A tyrosine stands among methionine, leucine and valine side chains on the strands of the target, a PqqD family protein from an Anaerolineae bacterium. A 76-residue minibinder is modelled against this surface and the neighboring helices. All structures and outcomes here are computed, and none has been tested at the bench.

Target sequence: MVVKLLRPIRKSNIMVKDIGDETLIYSLEQEKVHVLNPTARLIWKLCDGQHSLADMEEVLRSRFVIATDHDVIDDVKQTLRIFATQGLLQQIASQ

Starting binder: NPASKSPRSRVRIEDVDGTKRFTLEYELGGKLKQVEATITRDGDKVTFDAKLLSEVPVKSEPYRNEIVTFDLTKPN

Predicted starting complex, target first:
Amino acid sequence: MVVKLLRPIRKSNIMVKDIGDETLIYSLEQEKVHVLNPTARLIWKLCDGQHSLADMEEVLRSRFVIATDHDVIDDVKQTLRIFATQGLLQQIASQ
Amino acid sequence: NPASKSPRSRVRIEDVDGTKRFTLEYELGGKLKQVEATITRDGDKVTFDAKLLSEVPVKSEPYRNEIVTFDLTKPN
């Protein structure tokens, strides 16, 4: 599945709390808590409307040791799909 | 996904004076953790806080981009 917006944006009503190297995000609307490990946390922070999937891969590879032949774009897509399915990202503009 | 077959994840809910406390138990990053999440309502303002209660190493394979999700309307 291809994310329609090439630069995803977090919803504004999501609360965030860091605990060590993990991040908890609370969705008031859906009454859910998501616990993100360090790489998922980085992807979440990059959902600011200013980063493409390729930009996210570049930042992940700069911050973490990742095998050169690993498909990081696929990891990012799967993580973003979870964020979207859980209602954590702004809707893709219909225009 | 086989990664979701083993880890125990549990949520316990307490309501104390308009504050809901959630004890979240989960495996992430090779550790079994307990976290207290607190949601406080003060008028129209809602606050979210969390603190680590415990963590213990466990035998597990770490996963990149791990996410654990708790539905606070369905405690177990």

That tyrosine is target Tyr26. The binder's fifth strand, around Val68 and Phe70, pairs backbone to backbone with target Val35 and Val33, while binder Ile67 rests against target Leu36, Ala40, Ile82 and Phe83. Each design is compared with the parent, the best binder so far. Substitutions always refer to the binder.

The first design makes Leu28 to Phe, Val35 to Ala, Phe48 to Tyr and Arg64 to Lys, and predicted affinity falls. The new tyrosine hydrogen-bonds to the backbone of target Leu24 but gives up the phenylalanine's packing on Leu24 and Val33. Ala35 no longer reaches target Ile19, and binder Asp49 loses its salt bridge to target Lys17. Phe28 adds contact with target Leu36, apparently too little to compensate.

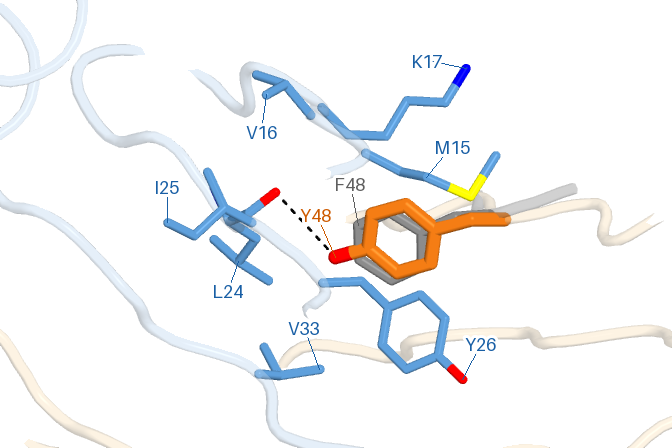
Phe48 to Tyr near target Met15, Leu24 and Tyr26, with the old side chain gray, the new one orange and target residues blue. The close-ups each come from a single predicted structure, whose polar contacts are dashed; only those that persist from model to model count as bonds in the text.

With Tyr26 to Lys, Lys33 to His, Val35 to Gln and Thr69 to Ser, predicted affinity falls sharply. Lys26 forms a salt bridge with target Glu22, but position 33 trades its own for a hydrogen bond. Gln35 also turns to Glu22, abandoning target Ile19, while Ser69 keeps threonine's contacts with target His34. Polar bonds to a fairly exposed carboxylate may be poor payment for lost hydrophobic packing.

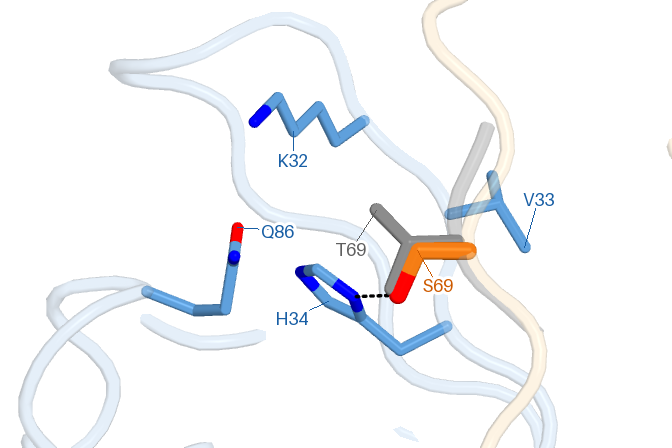
Thr69 to Ser beside target Lys32, Val33, His34 and Gln86.

Leu28 to Asp, Leu52 to Met and Asp71 to Leu are together computed to be strongly unfavorable. Leu28 lies against target Glu22, Val35 and Asn37; aspartate loses the latter two and brings a negative charge up to the glutamate. That repulsion is the likeliest cause, since Met52 and Leu71 gain packing on target Ile19 and Lys32, respectively.

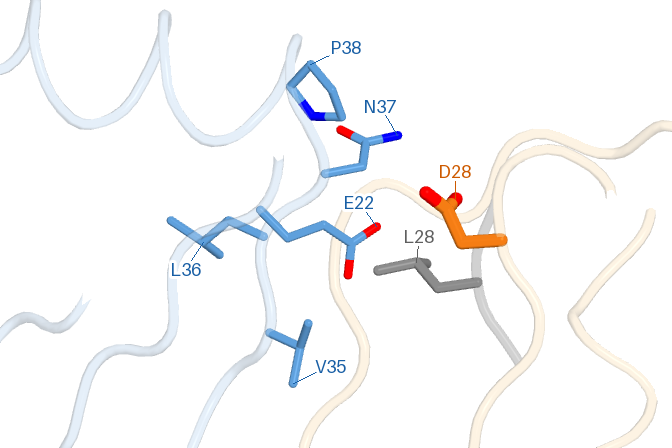
Leu28 to Asp near target Glu22, Val35 and Asn37.

Next come Tyr26 to Met, Phe48 to Gly, Lys51 to Ala and Val68 to Leu, and predicted affinity drops. Glycine leaves bare the patch that the phenyl ring covers, from target Met15 across to Tyr26 and Val33, which plausibly accounts for much of the loss. Met26 still touches target Val35 but has no hydroxyl for Glu22. Leu68 preserves the strand pairing.

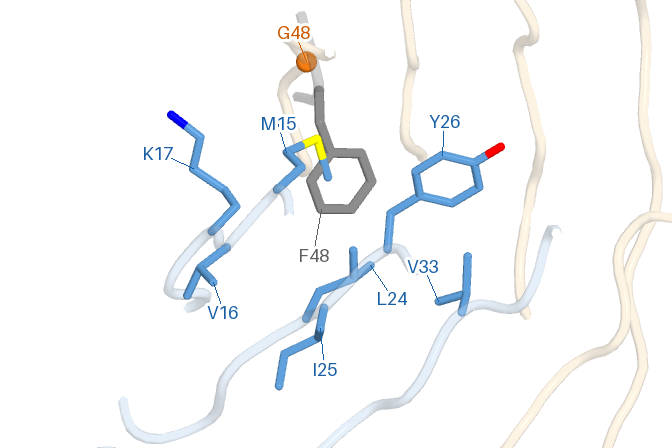
Phe48 to Gly against target Met15, Lys17, Leu24, Tyr26 and Val33.

Combining Gly18 to Asn, Gly29 to Asp, Ile39 to Val and Tyr63 to Ala raises predicted affinity, and this design becomes the parent. Asp29, in a loop, now packs against target Asn37 and hydrogen-bonds to it, a natural pairing of carboxylate and amide. Val39 holds isoleucine's place on target Tyr26, and neither Asn18 nor Ala63 makes a lasting contact. No single substitution can be given the credit.

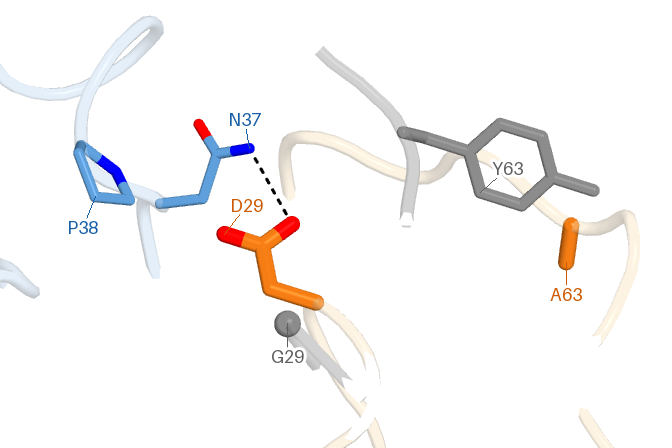
Gly29 to Asp and Tyr63 to Ala near target Asn37 and Pro38.

Asp15 to Glu, Asp29 to Gly, Val39 to Ile and Val46 to Ile leave predicted affinity about level, so the parent stays. Ile46 covers target Met15 and Leu28 just as valine does. The bond from position 29 to target Asn37 disappears without evident cost, which argues against it as the main source of the previous gain.

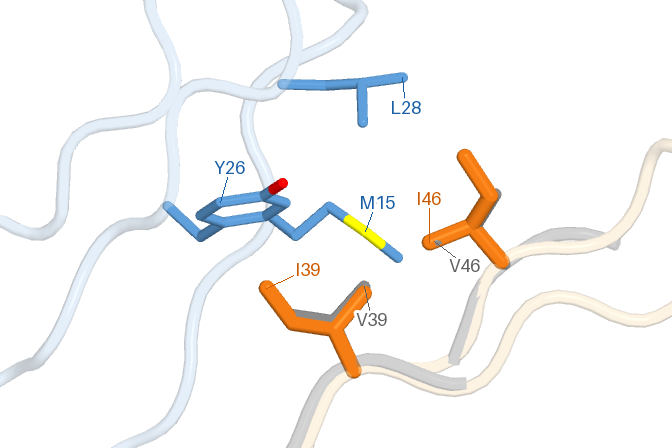
Val46 to Ile and Val39 to Ile beside target Met15, Tyr26 and Leu28.

A design carrying Ala37 to Met, Phe48 to Val, Ala50 to Trp and Val68 to Trp is computed to be very unfavorable. Val48 retains only target Met15 and Tyr26, while Trp50 and Met37 move onto target Tyr26 and Val33. Nearby, binder Val35 loses target Ile19. Covering the patch with bulky neighbors seems not to replace the original ring.

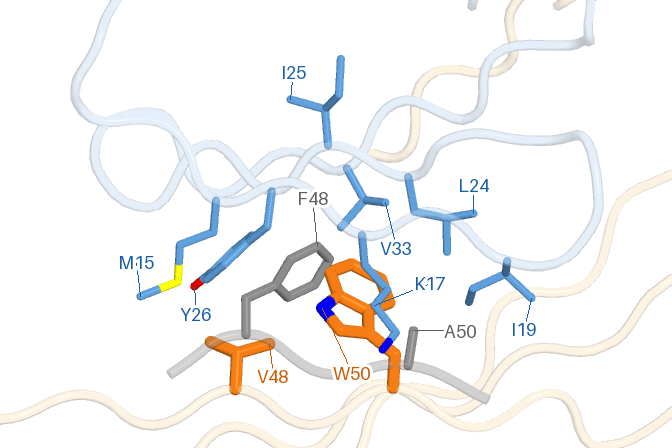
Phe48 to Val and Ala50 to Trp over target Met15, Lys17, Leu24, Tyr26 and Val33.

Ser9 to Ala, Gln34 to Ile and Val39 to Ile make no appreciable difference to predicted affinity and are not kept. Positions 9 and 34 stay clear of the target, and either branched side chain at 39 meets target Tyr26.

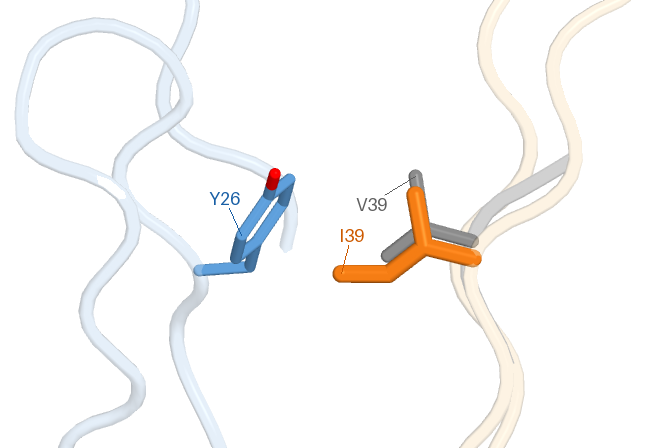
Val39 to Ile next to target Tyr26.

Predicted affinity rises with Ser9 to Pro, Leu28 to Ile and Ala37 to Gly, giving a new parent. In the outgoing parent, Leu28 packs only on target Asn37; isoleucine reaches Glu22 as well. Binder Phe48 regains target Val33, although Ala50 slips off target Ile19. Pro9 and Gly37 make no persistent contact, so any contribution from them is presumably indirect.

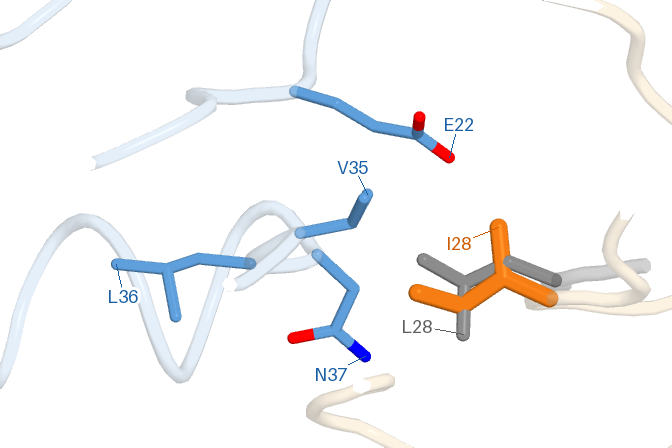
Leu28 to Ile near target Glu22, Val35, Leu36 and Asn37.

Ile28 to Trp, Val68 to Trp, Phe70 to Trp and Asp71 to Ala bring a steep fall in predicted affinity. Trp28 adds a hydrogen bond to target Glu22 and contact with Pro38, and Trp70 packs on target Val33 and Val35. However, binder Asp29 comes away from target Asn37, binder Val35 from Ile19, and position 71 largely from Lys32. The indoles may be too large for the surfaces to seat properly.

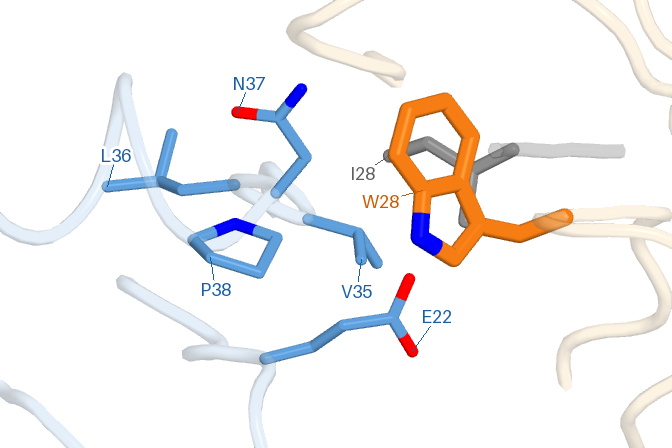
Ile28 to Trp near target Glu22, Asn37 and Pro38.

After Asp29 to His, Val39 to Ile, Glu66 to Tyr and Val68 to Leu, predicted affinity is essentially unchanged, and the parent stands. Tyr66 keeps the backbone bond to target Asn37, packs on Thr39 and exchanges a hydrogen bond to Thr79 for one to Asp75. His29 touches Asn37 without bonding to it. Leu68 maintains the pairing with target Val35, as expected of a main-chain interaction.

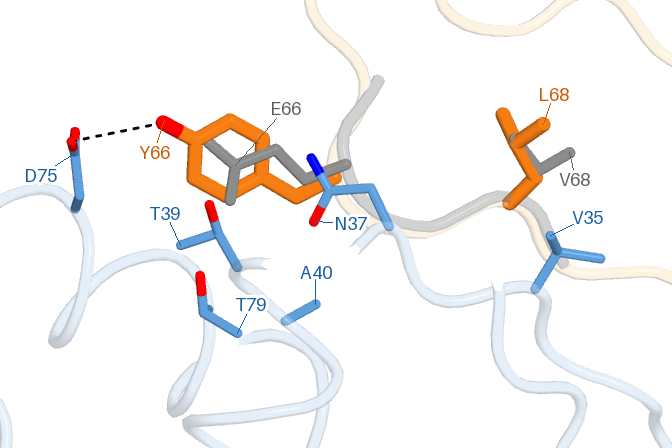
Glu66 to Tyr and Val68 to Leu near target Val35, Asn37, Thr39, Asp75 and Thr79.

The combination of Lys20 to Arg, Val35 to Tyr, Phe48 to Met and Val68 to Met is computed to be unfavorable. Arg20 gains a salt bridge to target Glu31, and Tyr35 extends from target Ile19 to Leu24, Val35 and Glu22. Against that, Met48 misses target Val16 and Val33, and binder residues 28 and 29 stop packing on target Asn37. A flexible methionine may cover the patch less well than a flat ring.

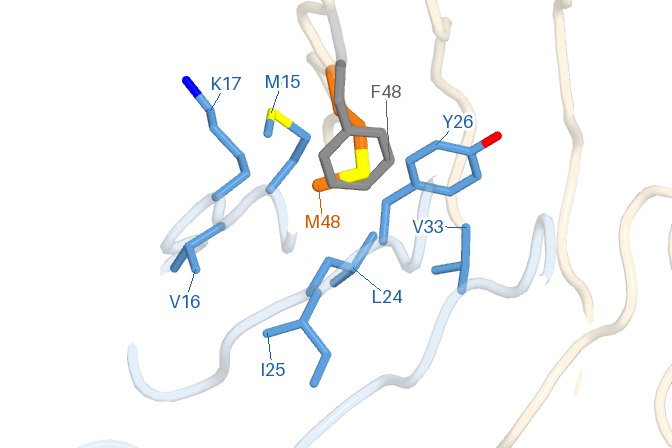
Phe48 to Met near target Met15, Val16, Leu24, Tyr26 and Val33.

When Tyr26 to Ile, Asp29 to Ala, Phe48 to Met and Leu52 to Phe are made together, predicted affinity drops a long way. Met48 again misses target Val33, this time losing Lys17 too. Ile26 keeps target Val35 but cannot hydrogen-bond to Glu22, Ala29 releases Asn37, and Phe52 only grazes Ile19. Removing both aromatics, at 26 and 48, may explain the size of the fall.

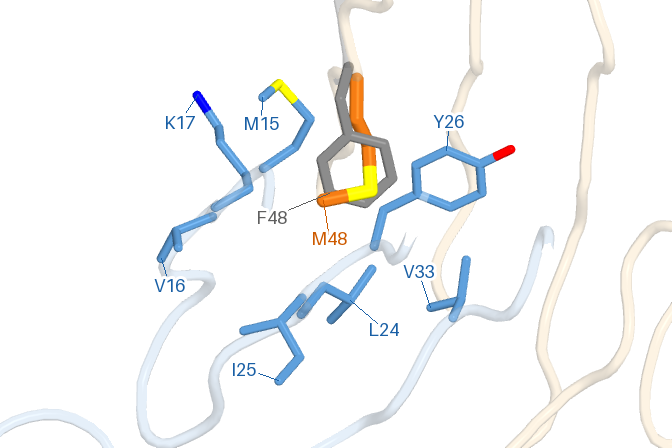
Phe48 to Met beside target Met15, Lys17, Ile25, Tyr26 and Val33.

Lys31 to Arg, Gln34 to Ile and Glu55 to Ser are computed to be neutral and are dropped. None of these positions engages the target before or after.

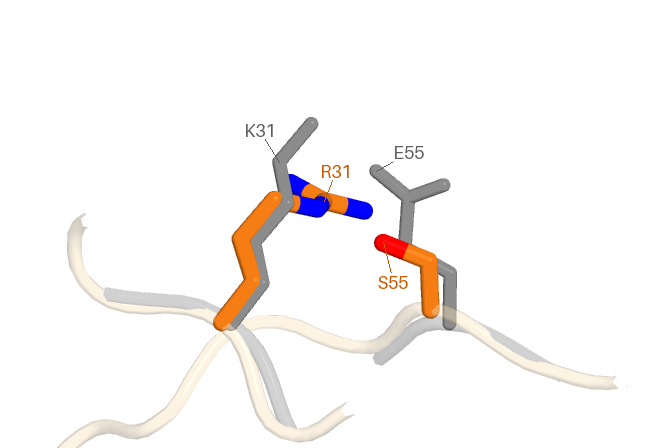
Lys31 to Arg and Glu55 to Ser, with no target residue near enough to draw.

With Pro9 to Ser, Val11 to Ile, Asp29 to Gly and Val46 to Ile, predicted affinity holds steady, leaving the parent in place. Ile46 again matches valine on target Met15 and Leu28, and Pro9 appears dispensable. Gly29 lets go of target Asn37, and binder Tyr26 loses its hydrogen bond to target Glu22, suggesting that its ring matters more than its hydroxyl.

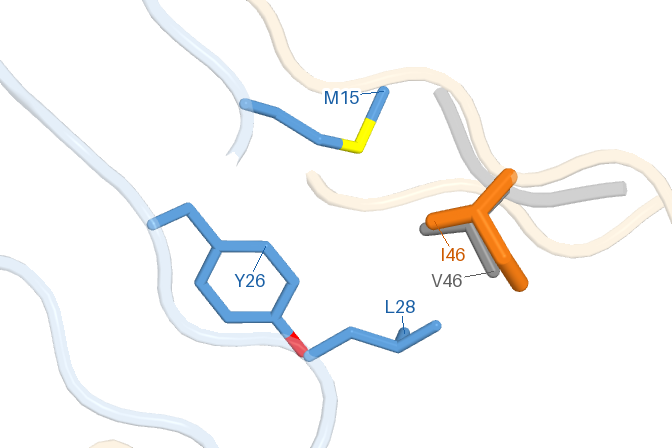
Val46 to Ile near target Met15, Tyr26 and Leu28.

Ile28 to Leu, Asp29 to Gly and Val39 to Ile yield about the same predicted affinity as the parent. All restore starting residues. Leucine now reaches both target Glu22 and Asn37, so isoleucine is not needed for that fit. The earlier gains may therefore owe something to Asn18, Ala63 or Gly37, though the contacts do not show how.

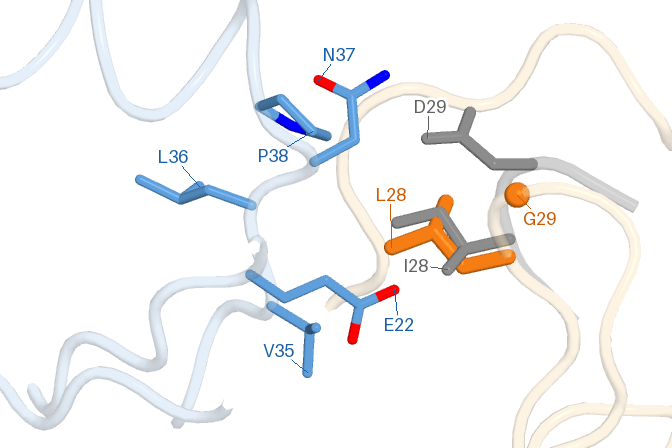
Ile28 to Leu and Asp29 to Gly near target Glu22, Val35 and Asn37.

The best design overall, confidently modelled and with higher predicted affinity than the start, carries Ser9 to Pro, Gly18 to Asn, Leu28 to Ile, Gly29 to Asp, Ala37 to Gly, Ile39 to Val and Tyr63 to Ala.

Its sequence: NPASKSPRPRVRIEDVDNTKRFTLEYEIDGKLKQVEGTVTRDGDKVTFDAKLLSEVPVKSEPARNEIVTFDLTKPN

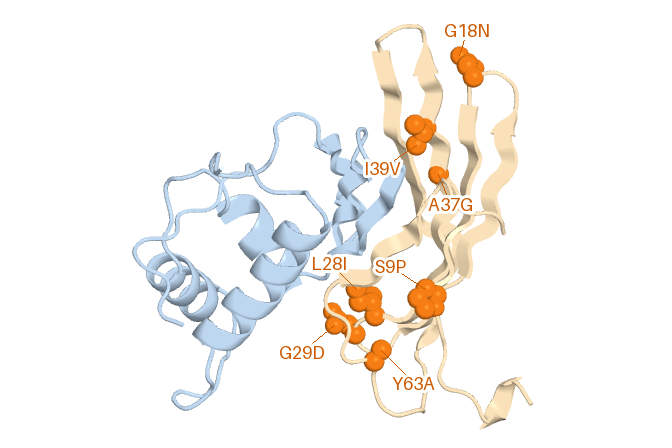
The whole final complex, target pale blue and binder pale orange, with side chains that differ from the start as orange spheres.

The predictions favor a binder that pairs a strand with target Glu31 through Asn37 and covers the hydrophobic surfaces on either side. Ile67, never varied, serves the helices. On the sheet, phenylalanine is preferred at 48, with valine or isoleucine at 39 and 46. Near target Glu22 and Ile19, the favored residues are Tyr26, leucine or isoleucine at 28, Lys33 and Val35. Positions 29 and 66 are more forgiving, and 68 accepts valine or leucine.

Because substitutions come in groups, these preferences are inferences. Still, predicted affinity falls in every design that replaces binder Phe48, Tyr26 or Val35, puts an acid or an aromatic at 28 beside target Glu22, or crowds the interface with tryptophans, and these are the changes to avoid.